The target is a PilZ domain-containing protein from Oceanospirillales.

Target sequence: MEYDRRAYFRIEDVAWVLTASFAEDRPSVVEYFPQLRHVTAENALAAVDQELKELSEHLDEKALSRYVRALNRKIDLFRQNLLIQQLDRLDEDPQTITVSEGGLSFWSHQAYKIGDRVAMALVFSPSYLAIYPRAEIVNCEPDTGGYNLHAAFVDMPEPMRQQLARHLLSQQTAHRT

Starting minibinder sequence: MSDYEEIKQGLSKASKEDRLRFLRLMLYLSENNFFDKDGNLSEEFLKNMPEDADEVQELHDIFKRLLKEVEGE

The two are predicted to dock like this:
Amino acid sequence: MEYDRRAYFRIEDVAWVLTASFAEDRPSVVEYFPQLRHVTAENALAAVDQELKELSEHLDEKALSRYVRALNRKIDLFRQNLLIQQLDRLDEDPQTITVSEGGLSFWSHQAYKIGDRVAMALVFSPSYLAIYPRAEIVNCEPDTGGYNLHAAFVDMPEPMRQQLARHLLSQQTAHRT
Amino acid sequence: MSDYEEIKQGLSKASKEDRLRFLRLMLYLSENNFFDKDGNLSEEFLKNMPEDADEVQELHDIFKRLLKEVEGE
Repeated sequence: MEYDRRAYFRIEDVAWVLTASFAEDRPSVVEYFPQLRHVTAENALAAVDQELKELSEHLDEKALSRYVRALNRKIDLFRQNLLIQQLDRLDEDPQTITVSEGGLSFWSHQAYKIGDRVAMALVFSPSYLAIYPRAEIVNCEPDTGGYNLHAAFVDMPEPMRQQLARHLLSQQTAHRT
Repeated sequence: MSDYEEIKQGLSKASKEDRLRFLRLMLYLSENNFFDKDGNLSEEFLKNMPEDADEVQELHDIFKRLLKEVEGE
């Protein structure tokens, strides 16, 4: 039956899903969701993390690593708290979705046409991992109070794909426990 | 031992260059995440994590103090 699909495994997950109609003259997806922009600082941590790793061989790594870990933990908590506040203001609850590396199905108040391009914010619960993919609507069906949508990701940047893949793998492991 | 003394001791075997690199990296993380452009704890941080404010400020001040000391060697 499902000879599909390039071995995409799909998992059920819990996430906030936000969408906006995508415009080619505004290619930056995160700019469609200004209330969530504060949680995109991952790049700064990754750059610093590599340099600290290189320095660790020259430093008293046990004493100093405690302070690095404490600072990173506070950074993660602060970003998570900001995201929680911003999500609370949206007056939307997280929903159960089905998600793979190739796309997702989700519910929305908003109807879209097949072929519509959308900017998306996906915030997974309870990790609060946030990604901002572009997608194309591949199905839209009426469902209680709104629409059940299927969307395929479009031109996902490699760092974002790796984040999503790691997330899906961790959820697959957690699902089996 | 104070946090200042512990961090200073942890850096004591490293070259001046490596101590500068470490201290600048820690200040970069702290400033970009917790402080506004004027060098104060940001209003958003204080609203969200008020109980962590003293510790964040203290570590930031320690890193600044140590950086000035190493730069003056």

All structures and outcomes here are computed: a structure prediction model judges each interface, and nothing is measured in the lab.

## Candidate 1: two tyrosines

What does Arg21Tyr/Phe22Tyr/Met49Leu/Asp52Gly do to the starting binder? It is predicted to weaken binding sharply, and the model finds no reliable arrangement for the complex. In the starting design, Arg21 forms salt bridges with the target's Glu51 and Glu54, and Asp52 forms one with its Lys74. Phe22 and Met49 lie against hydrophobic target residues. Removing both charges while adding a hydroxyl to a greasy patch could be costly, but the four effects cannot be separated. The starting design remains the incumbent.

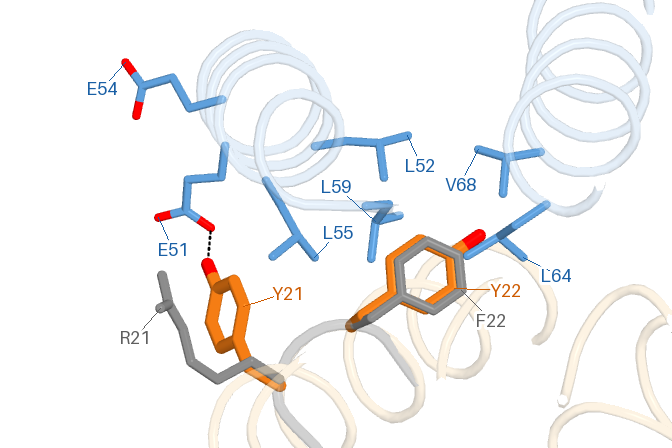
Phe22Tyr and Arg21Tyr near the target's Glu51, Leu52, Glu54 and Leu64, with old side chains gray, new ones orange and target residues blue. Each close-up shows one of several predicted models, with close polar atoms joined by dashes; some don't hold up in repeat predictions, and the text doesn't count them.

## Candidate 2: helices 1, 2 and 4

How does Gly10Ala/Phe22Leu/Asn33Arg/Ile62Val fare? The modelled interaction gets stronger. In helix 1, Ala10 trades glycine's backbone hydrogen bond with the target's Asp60 for packing against its Leu64. In helix 2, Leu22 stays among the target's leucines, gaining Leu55 and losing Val68. Arg33 gives up asparagine's hydrogen bond to the target's Arg79 but forms salt bridges with its Glu42 and Asp49, a good match of charges. Position 62 makes no lasting contact either way. No substitution can claim the gain alone, and all four enter the new incumbent.

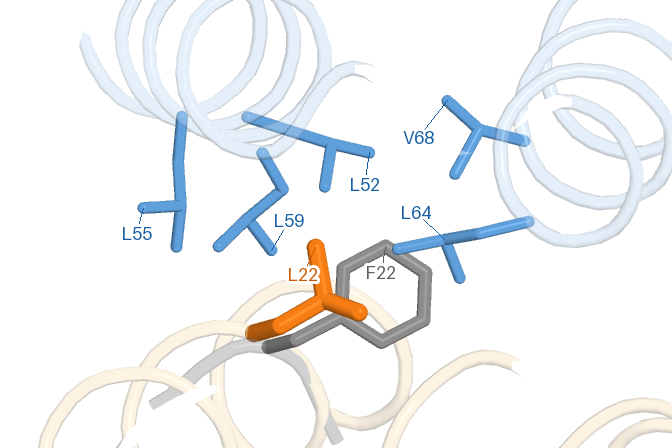
Phe22Leu among the target's Leu52, Leu55, Leu59, Leu64 and Val68.

## Candidate 3: position 26

Can leucine stand in for methionine in Met26Leu? The predicted effect is strongly negative. From helix 2, Met26 reaches the target's Leu52, Val68 and Leu71, whereas Leu26 touches only Leu52. Both side chains are hydrophobic, so shape probably matters: methionine's long, flexible, unbranched chain can span a gap that leucine cannot.

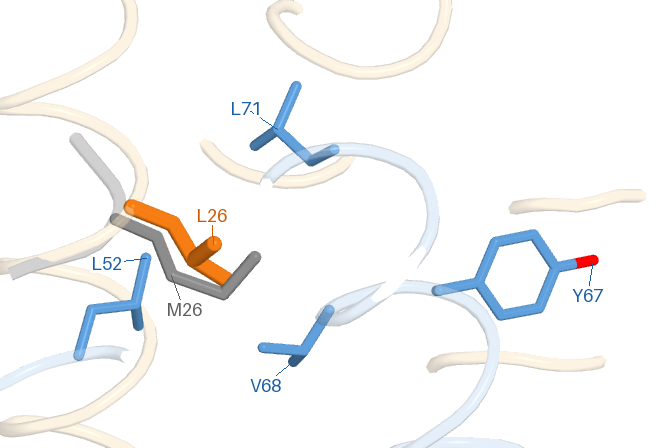
Met26Leu beside the target's Leu52, Tyr67, Val68 and Leu71.

## Candidate 4: charges and polar groups

What follows from Glu6Gln/Lys13Val/Tyr28Phe/Asn48Glu? The candidate ranks far lower, with no dependable docking geometry. In the incumbent, Glu6 of helix 1 forms a salt bridge with the target's Arg66, which neutral glutamine cannot reproduce. Tyr28 rests on the target's Leu45 and Val48, Asn48 hydrogen-bonds to its Gln85, and Lys13 has no consistent partner. The lost charge at position 6 is only one possible cause.

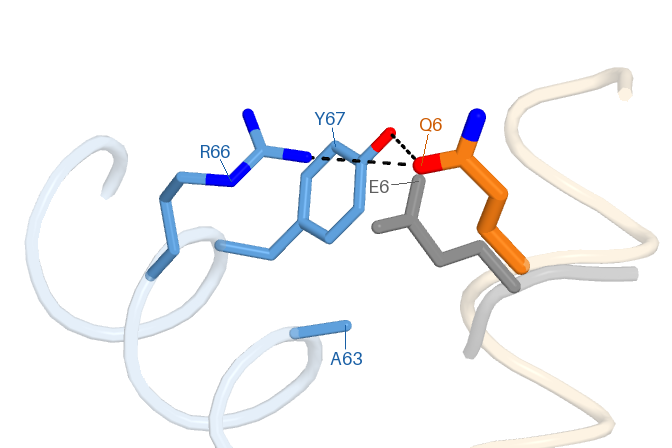
Glu6Gln next to the target's Ala63, Arg66 and Tyr67.

## Candidate 5: hydrophobic exchanges

Where does Ala10Phe/Leu22Ile/Tyr28Leu/Phe34Met rank? It is predicted to impair binding severely. Phe10 adds contacts with the target's Ala63 and Tyr67, but the binder's Asp3 loses its hold on that tyrosine. Ile22 exchanges the target's Leu52 and Leu64 for Val68, Leu28 loses its Leu45, and Met34 loses its Leu71 and Lys74. The surface stays hydrophobic yet seems to fit less well, though the blame cannot be divided.

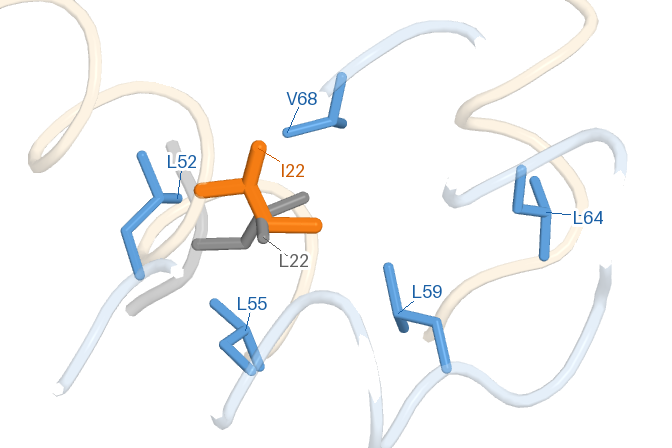
Leu22Ile amid the target's Leu52, Leu55, Leu59, Leu64 and Val68.

## Candidate 6: two acidic side chains

What is the effect of Leu25Asp/Phe34Val/Met49Tyr/Val56Glu? The modelled interaction gets much weaker, and the binder's placement becomes uncertain. Leu25 lies against the target's Glu51 and Leu52, so aspartate would put a negative charge beside an acid and a leucine. Valine is much smaller than Phe34, which spans the target's Leu71, Lys74, Ile75 and Phe78. The binder's Met49 and Val56 also lean on Lys74. Any of these substitutions could contribute.

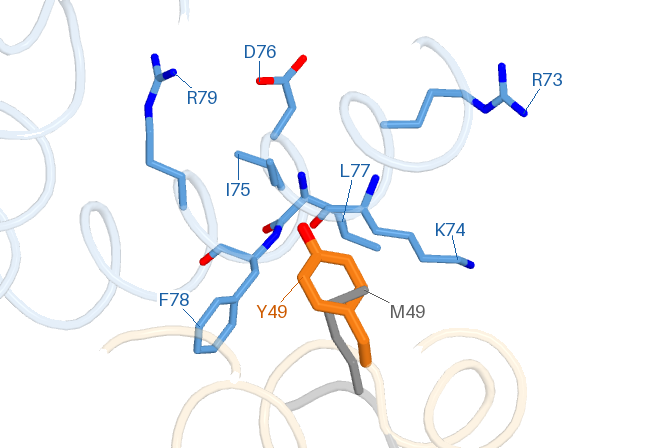
Met49Tyr, laid onto the incumbent's pose, near the target's Lys74, Leu77 and Phe78.

## Candidate 7: position 45

Does the ring in helix 3 matter, as tested by Phe45Ile? This substitution is predicted to weaken binding greatly. Phe45 sits against the target's Phe78, while Ile45 keeps no stable contact. Helix 1 changes too: Asp3 loses the target's Tyr67, and Glu6 loses its salt bridge with the target's Arg66. Despite some new contacts elsewhere, this suggests that the aromatic pair helps seat the whole binder.

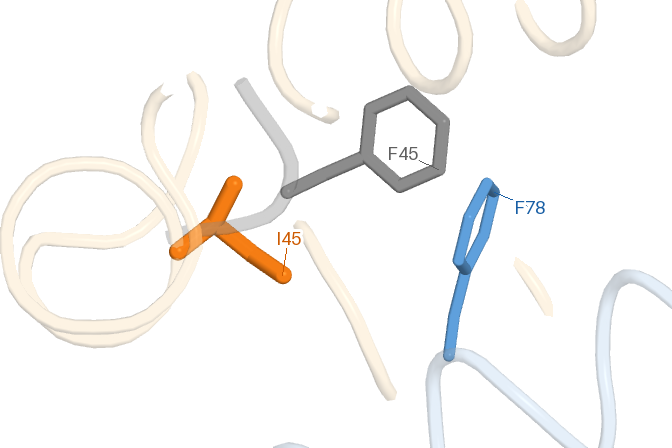
Phe45Ile opposite the target's Phe78.

## Candidate 8: four charge changes

What happens with Lys13Asn/Leu25Asp/Arg33Phe/Glu44Trp? The predicted effect is heavily negative, and no trustworthy complex emerges. Phenylalanine cannot make Arg33's salt bridges with the target's Glu42 and Asp49, and tryptophan cannot make the one Glu44 forms here with its Arg37. Lys13 has no regular contact to lose. Leu25Asp again coincides with an uncertain structure, which makes it a suspect without isolating it.

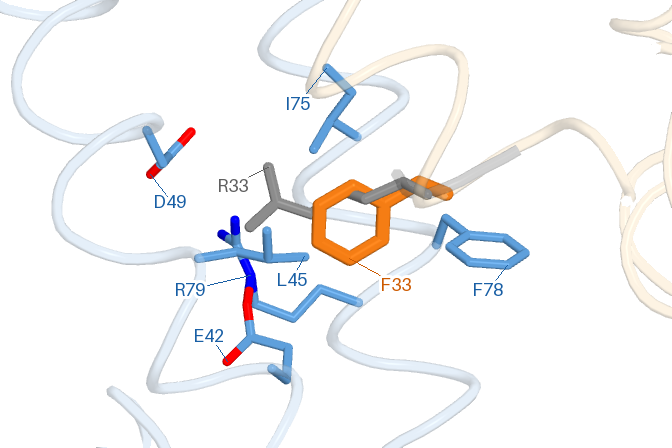
Arg33Phe near the target's Glu42, Leu45, Asp49 and Ile75.

## Candidate 9: position 25

How does a larger side chain do in Leu25Trp? It ranks lower than the incumbent. Leu25, in helix 2, touches the target's Glu51 and Leu52. Trp25 keeps Glu51 but meets Val48 in place of Leu52. The broad ring may be unable to settle where leucine does. Together with the aspartate candidates, this points to a preference for a medium-sized hydrophobic residue.

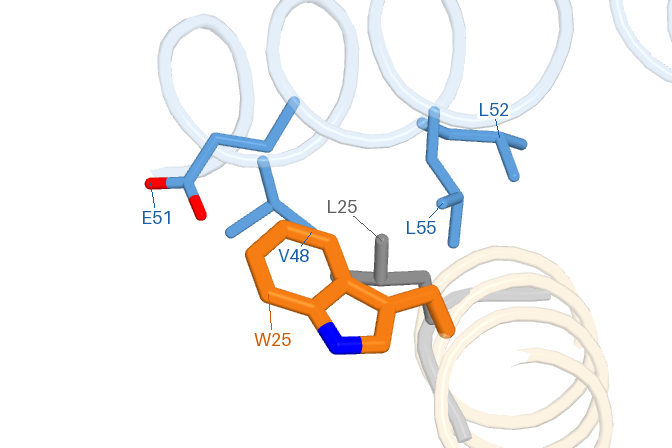
Leu25Trp beside the target's Val48, Glu51, Leu52 and Leu55.

## Candidate 10: position 14

What does Ala14Val change in the loop after helix 1? It is predicted to improve binding. Ala14 only grazes the target's Leu59, whereas Val14 packs against it, plausibly because two extra methyl groups close a small hydrophobic gap. The neighbouring Lys13 also gains a salt bridge with the target's Glu61, and the binder's Met26 now reaches the target's Tyr67. This candidate becomes the incumbent.

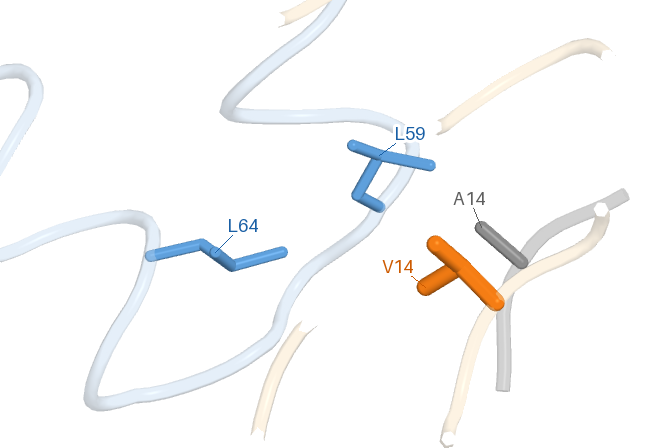
Ala14Val near the target's Leu59 and Leu64.

## Candidate 11: both ends of the interface

How does Asp3Glu/Val14Trp/Arg33Ser/Glu44Tyr compare? It ranks much lower. Glu3 still touches the target's Tyr67 but lacks aspartate's hydrogen bond, and Ser33 forfeits the salt bridges with its Glu42 and Asp49. Trp14 adds the target's Leu64, and Tyr44 adds its Phe78 and Gln85, while the binder's Lys13 stops packing against the target's Glu61. The new aromatic contacts apparently fail to offset the losses.

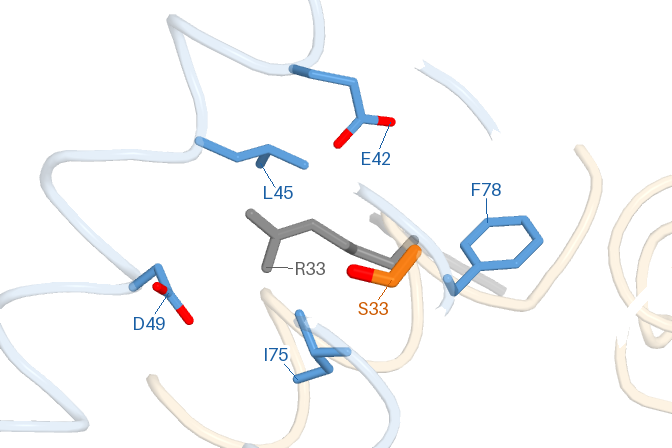
Arg33Ser facing the target's Glu42, Leu45, Asp49 and Ile75.

## Candidate 12: position 13

What does Lys13Asn do on its own? The modelled interaction gets weaker. Since the arrival of Val14, Lys13 at the end of helix 1 lies against the target's Glu61 and forms a salt bridge with it. Shorter, neutral asparagine holds no contact, which probably explains the drop. A position that looks idle in one design can matter once its neighbour changes.

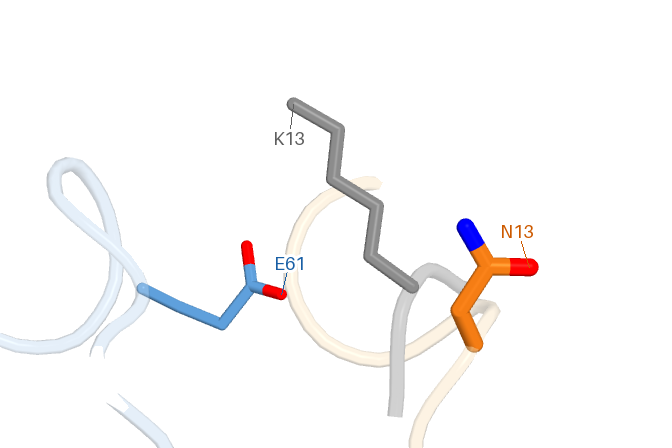
Lys13Asn opposite the target's Glu61.

## Candidate 13: helices 2 to 4

What comes of Met26Ile/Phe34Leu/Glu44Met/Leu59His? It is predicted to impair binding substantially. Ile26 retains only the target's Leu52, echoing the earlier leucine, and Leu34 loses the target's Leu71 and Lys74, as methionine did there. Met44 gains the target's Phe78, and His59 keeps the contact with its Tyr67. Thinner packing at positions 26 and 34 is a likely cause, though neither is isolated here.

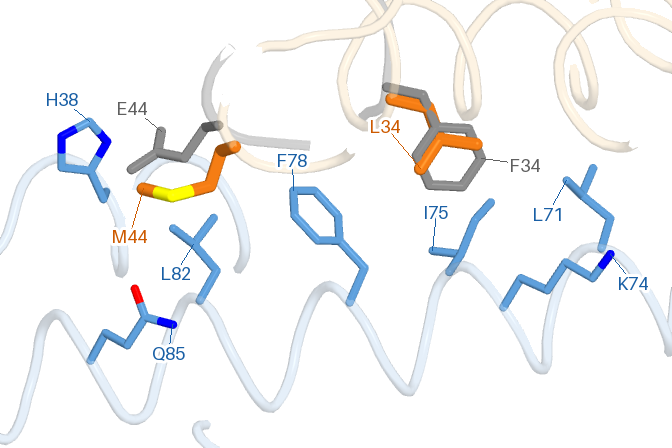
Phe34Leu and Glu44Met near the target's Leu71, Lys74, Ile75, Phe78 and Leu82.

## Candidate 14: two starting residues return

How does Leu22Phe/Arg33Asn/Asn48His/Val62Thr perform? The predicted effect is negative. Phe22 loses the target's Leu55 but gains its Leu52, Leu59 and Val68. His48 keeps the hydrogen bond to the target's Gln85 and adds a backbone one with its Asn81, while Thr62 stays off the interface. Asn33 regains the target's Arg79 but gives up the salt bridges with Glu42 and Asp49. That loss may outweigh the added packing, although the grouped substitutions leave this open.

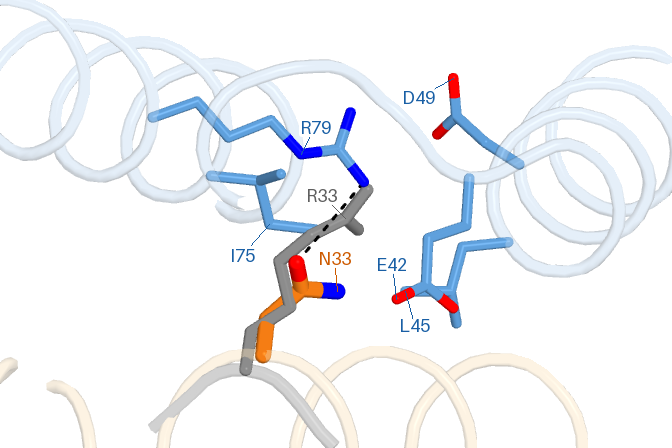
Arg33Asn among the target's Glu42, Asp49, Ile75 and Arg79.

## Candidate 15: a proline in helix 2

What results from Leu11Met/Val14Phe/Phe34Pro/Glu44Met? It ranks far below the incumbent, and the model cannot place the binder with confidence. In the incumbent, Leu11, Val14 and Glu44 touch the target's Leu64, Leu59 and Leu82, respectively. Proline removes the broad ring at position 34 and, lacking a backbone NH, may distort the helix. It is a plausible cause, but the other substitutions are not cleared.

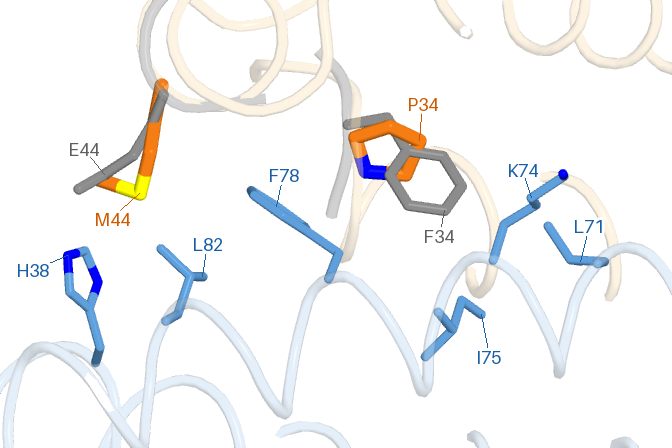
Phe34Pro and Glu44Met, laid onto the incumbent's pose, near the target's Leu71, Ile75, Phe78 and Leu82.

## Candidate 16: position 10

What does extra bulk do in Ala10Ile? It is predicted to weaken binding considerably. Ile10 keeps alanine's contact with the target's Leu64 and adds its Ala63. Farther away, however, the binder's Met26 loses the target's Tyr67, and its Phe34 and Val56 both lose the target's Lys74. A large side chain here may wedge the partners apart, which would also fit the earlier phenylalanine candidate.

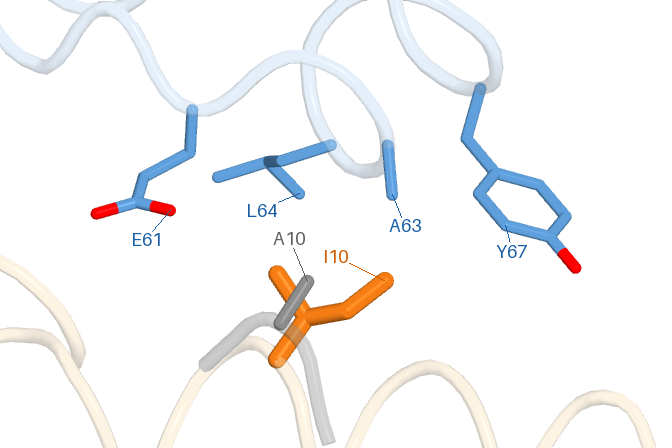
Ala10Ile beside the target's Glu61, Ala63, Leu64 and Tyr67.

## What the predictions favor

The best design is candidate 10, which carries Gly10Ala/Ala14Val/Phe22Leu/Asn33Arg/Ile62Val. It ranks far higher than the starting design and has a confidently predicted interface.

Final sequence: MSDYEEIKQALSKVSKEDRLRLLRLMLYLSENRFFDKDGNLSEEFLKNMPEDADEVQELHDVFKRLLKEVEGE

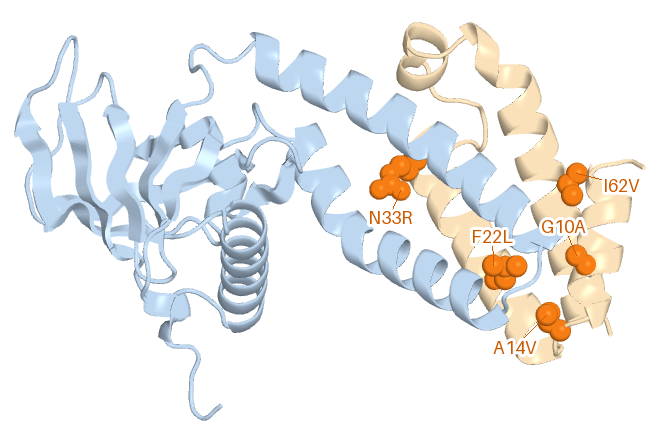
The whole final complex, with the target pale blue, the binder pale orange and the side chains that differ from the start as orange spheres.

The predictions favor closely fitted hydrophobic side chains along the target's helices. Single substitutions give the clearest evidence: the binder does best with long, flexible Met26 against the target's Leu52, Tyr67, Val68 and Leu71, aromatic Phe45 against its Phe78, and medium-sized Leu25 against its Leu52. Position 10 suits a small alanine beside the target's Leu64, and position 14 a valine against its Leu59. Phe34 also appears important, though it is only ever replaced alongside other residues.

Around this core, the predictions favor complementary charges. The binder's Lys13, paired with the target's Glu61, has direct support. Arg33, paired with the target's Glu42 and Asp49, has support only from grouped substitutions. The best design also keeps Glu6 with the target's Arg66, Arg21 with its Glu51, and Asp52 and Glu55 with its Lys74.

The changes to avoid, on these predictions, are bulk at position 10, branched side chains at 26, tryptophan and probably aspartate at 25, loss of the rings at 45 and probably 34, and loss of the positive charges at 13 and probably 33. A new local contact is worth little if the rest of the modelled interface loosens to make room for it.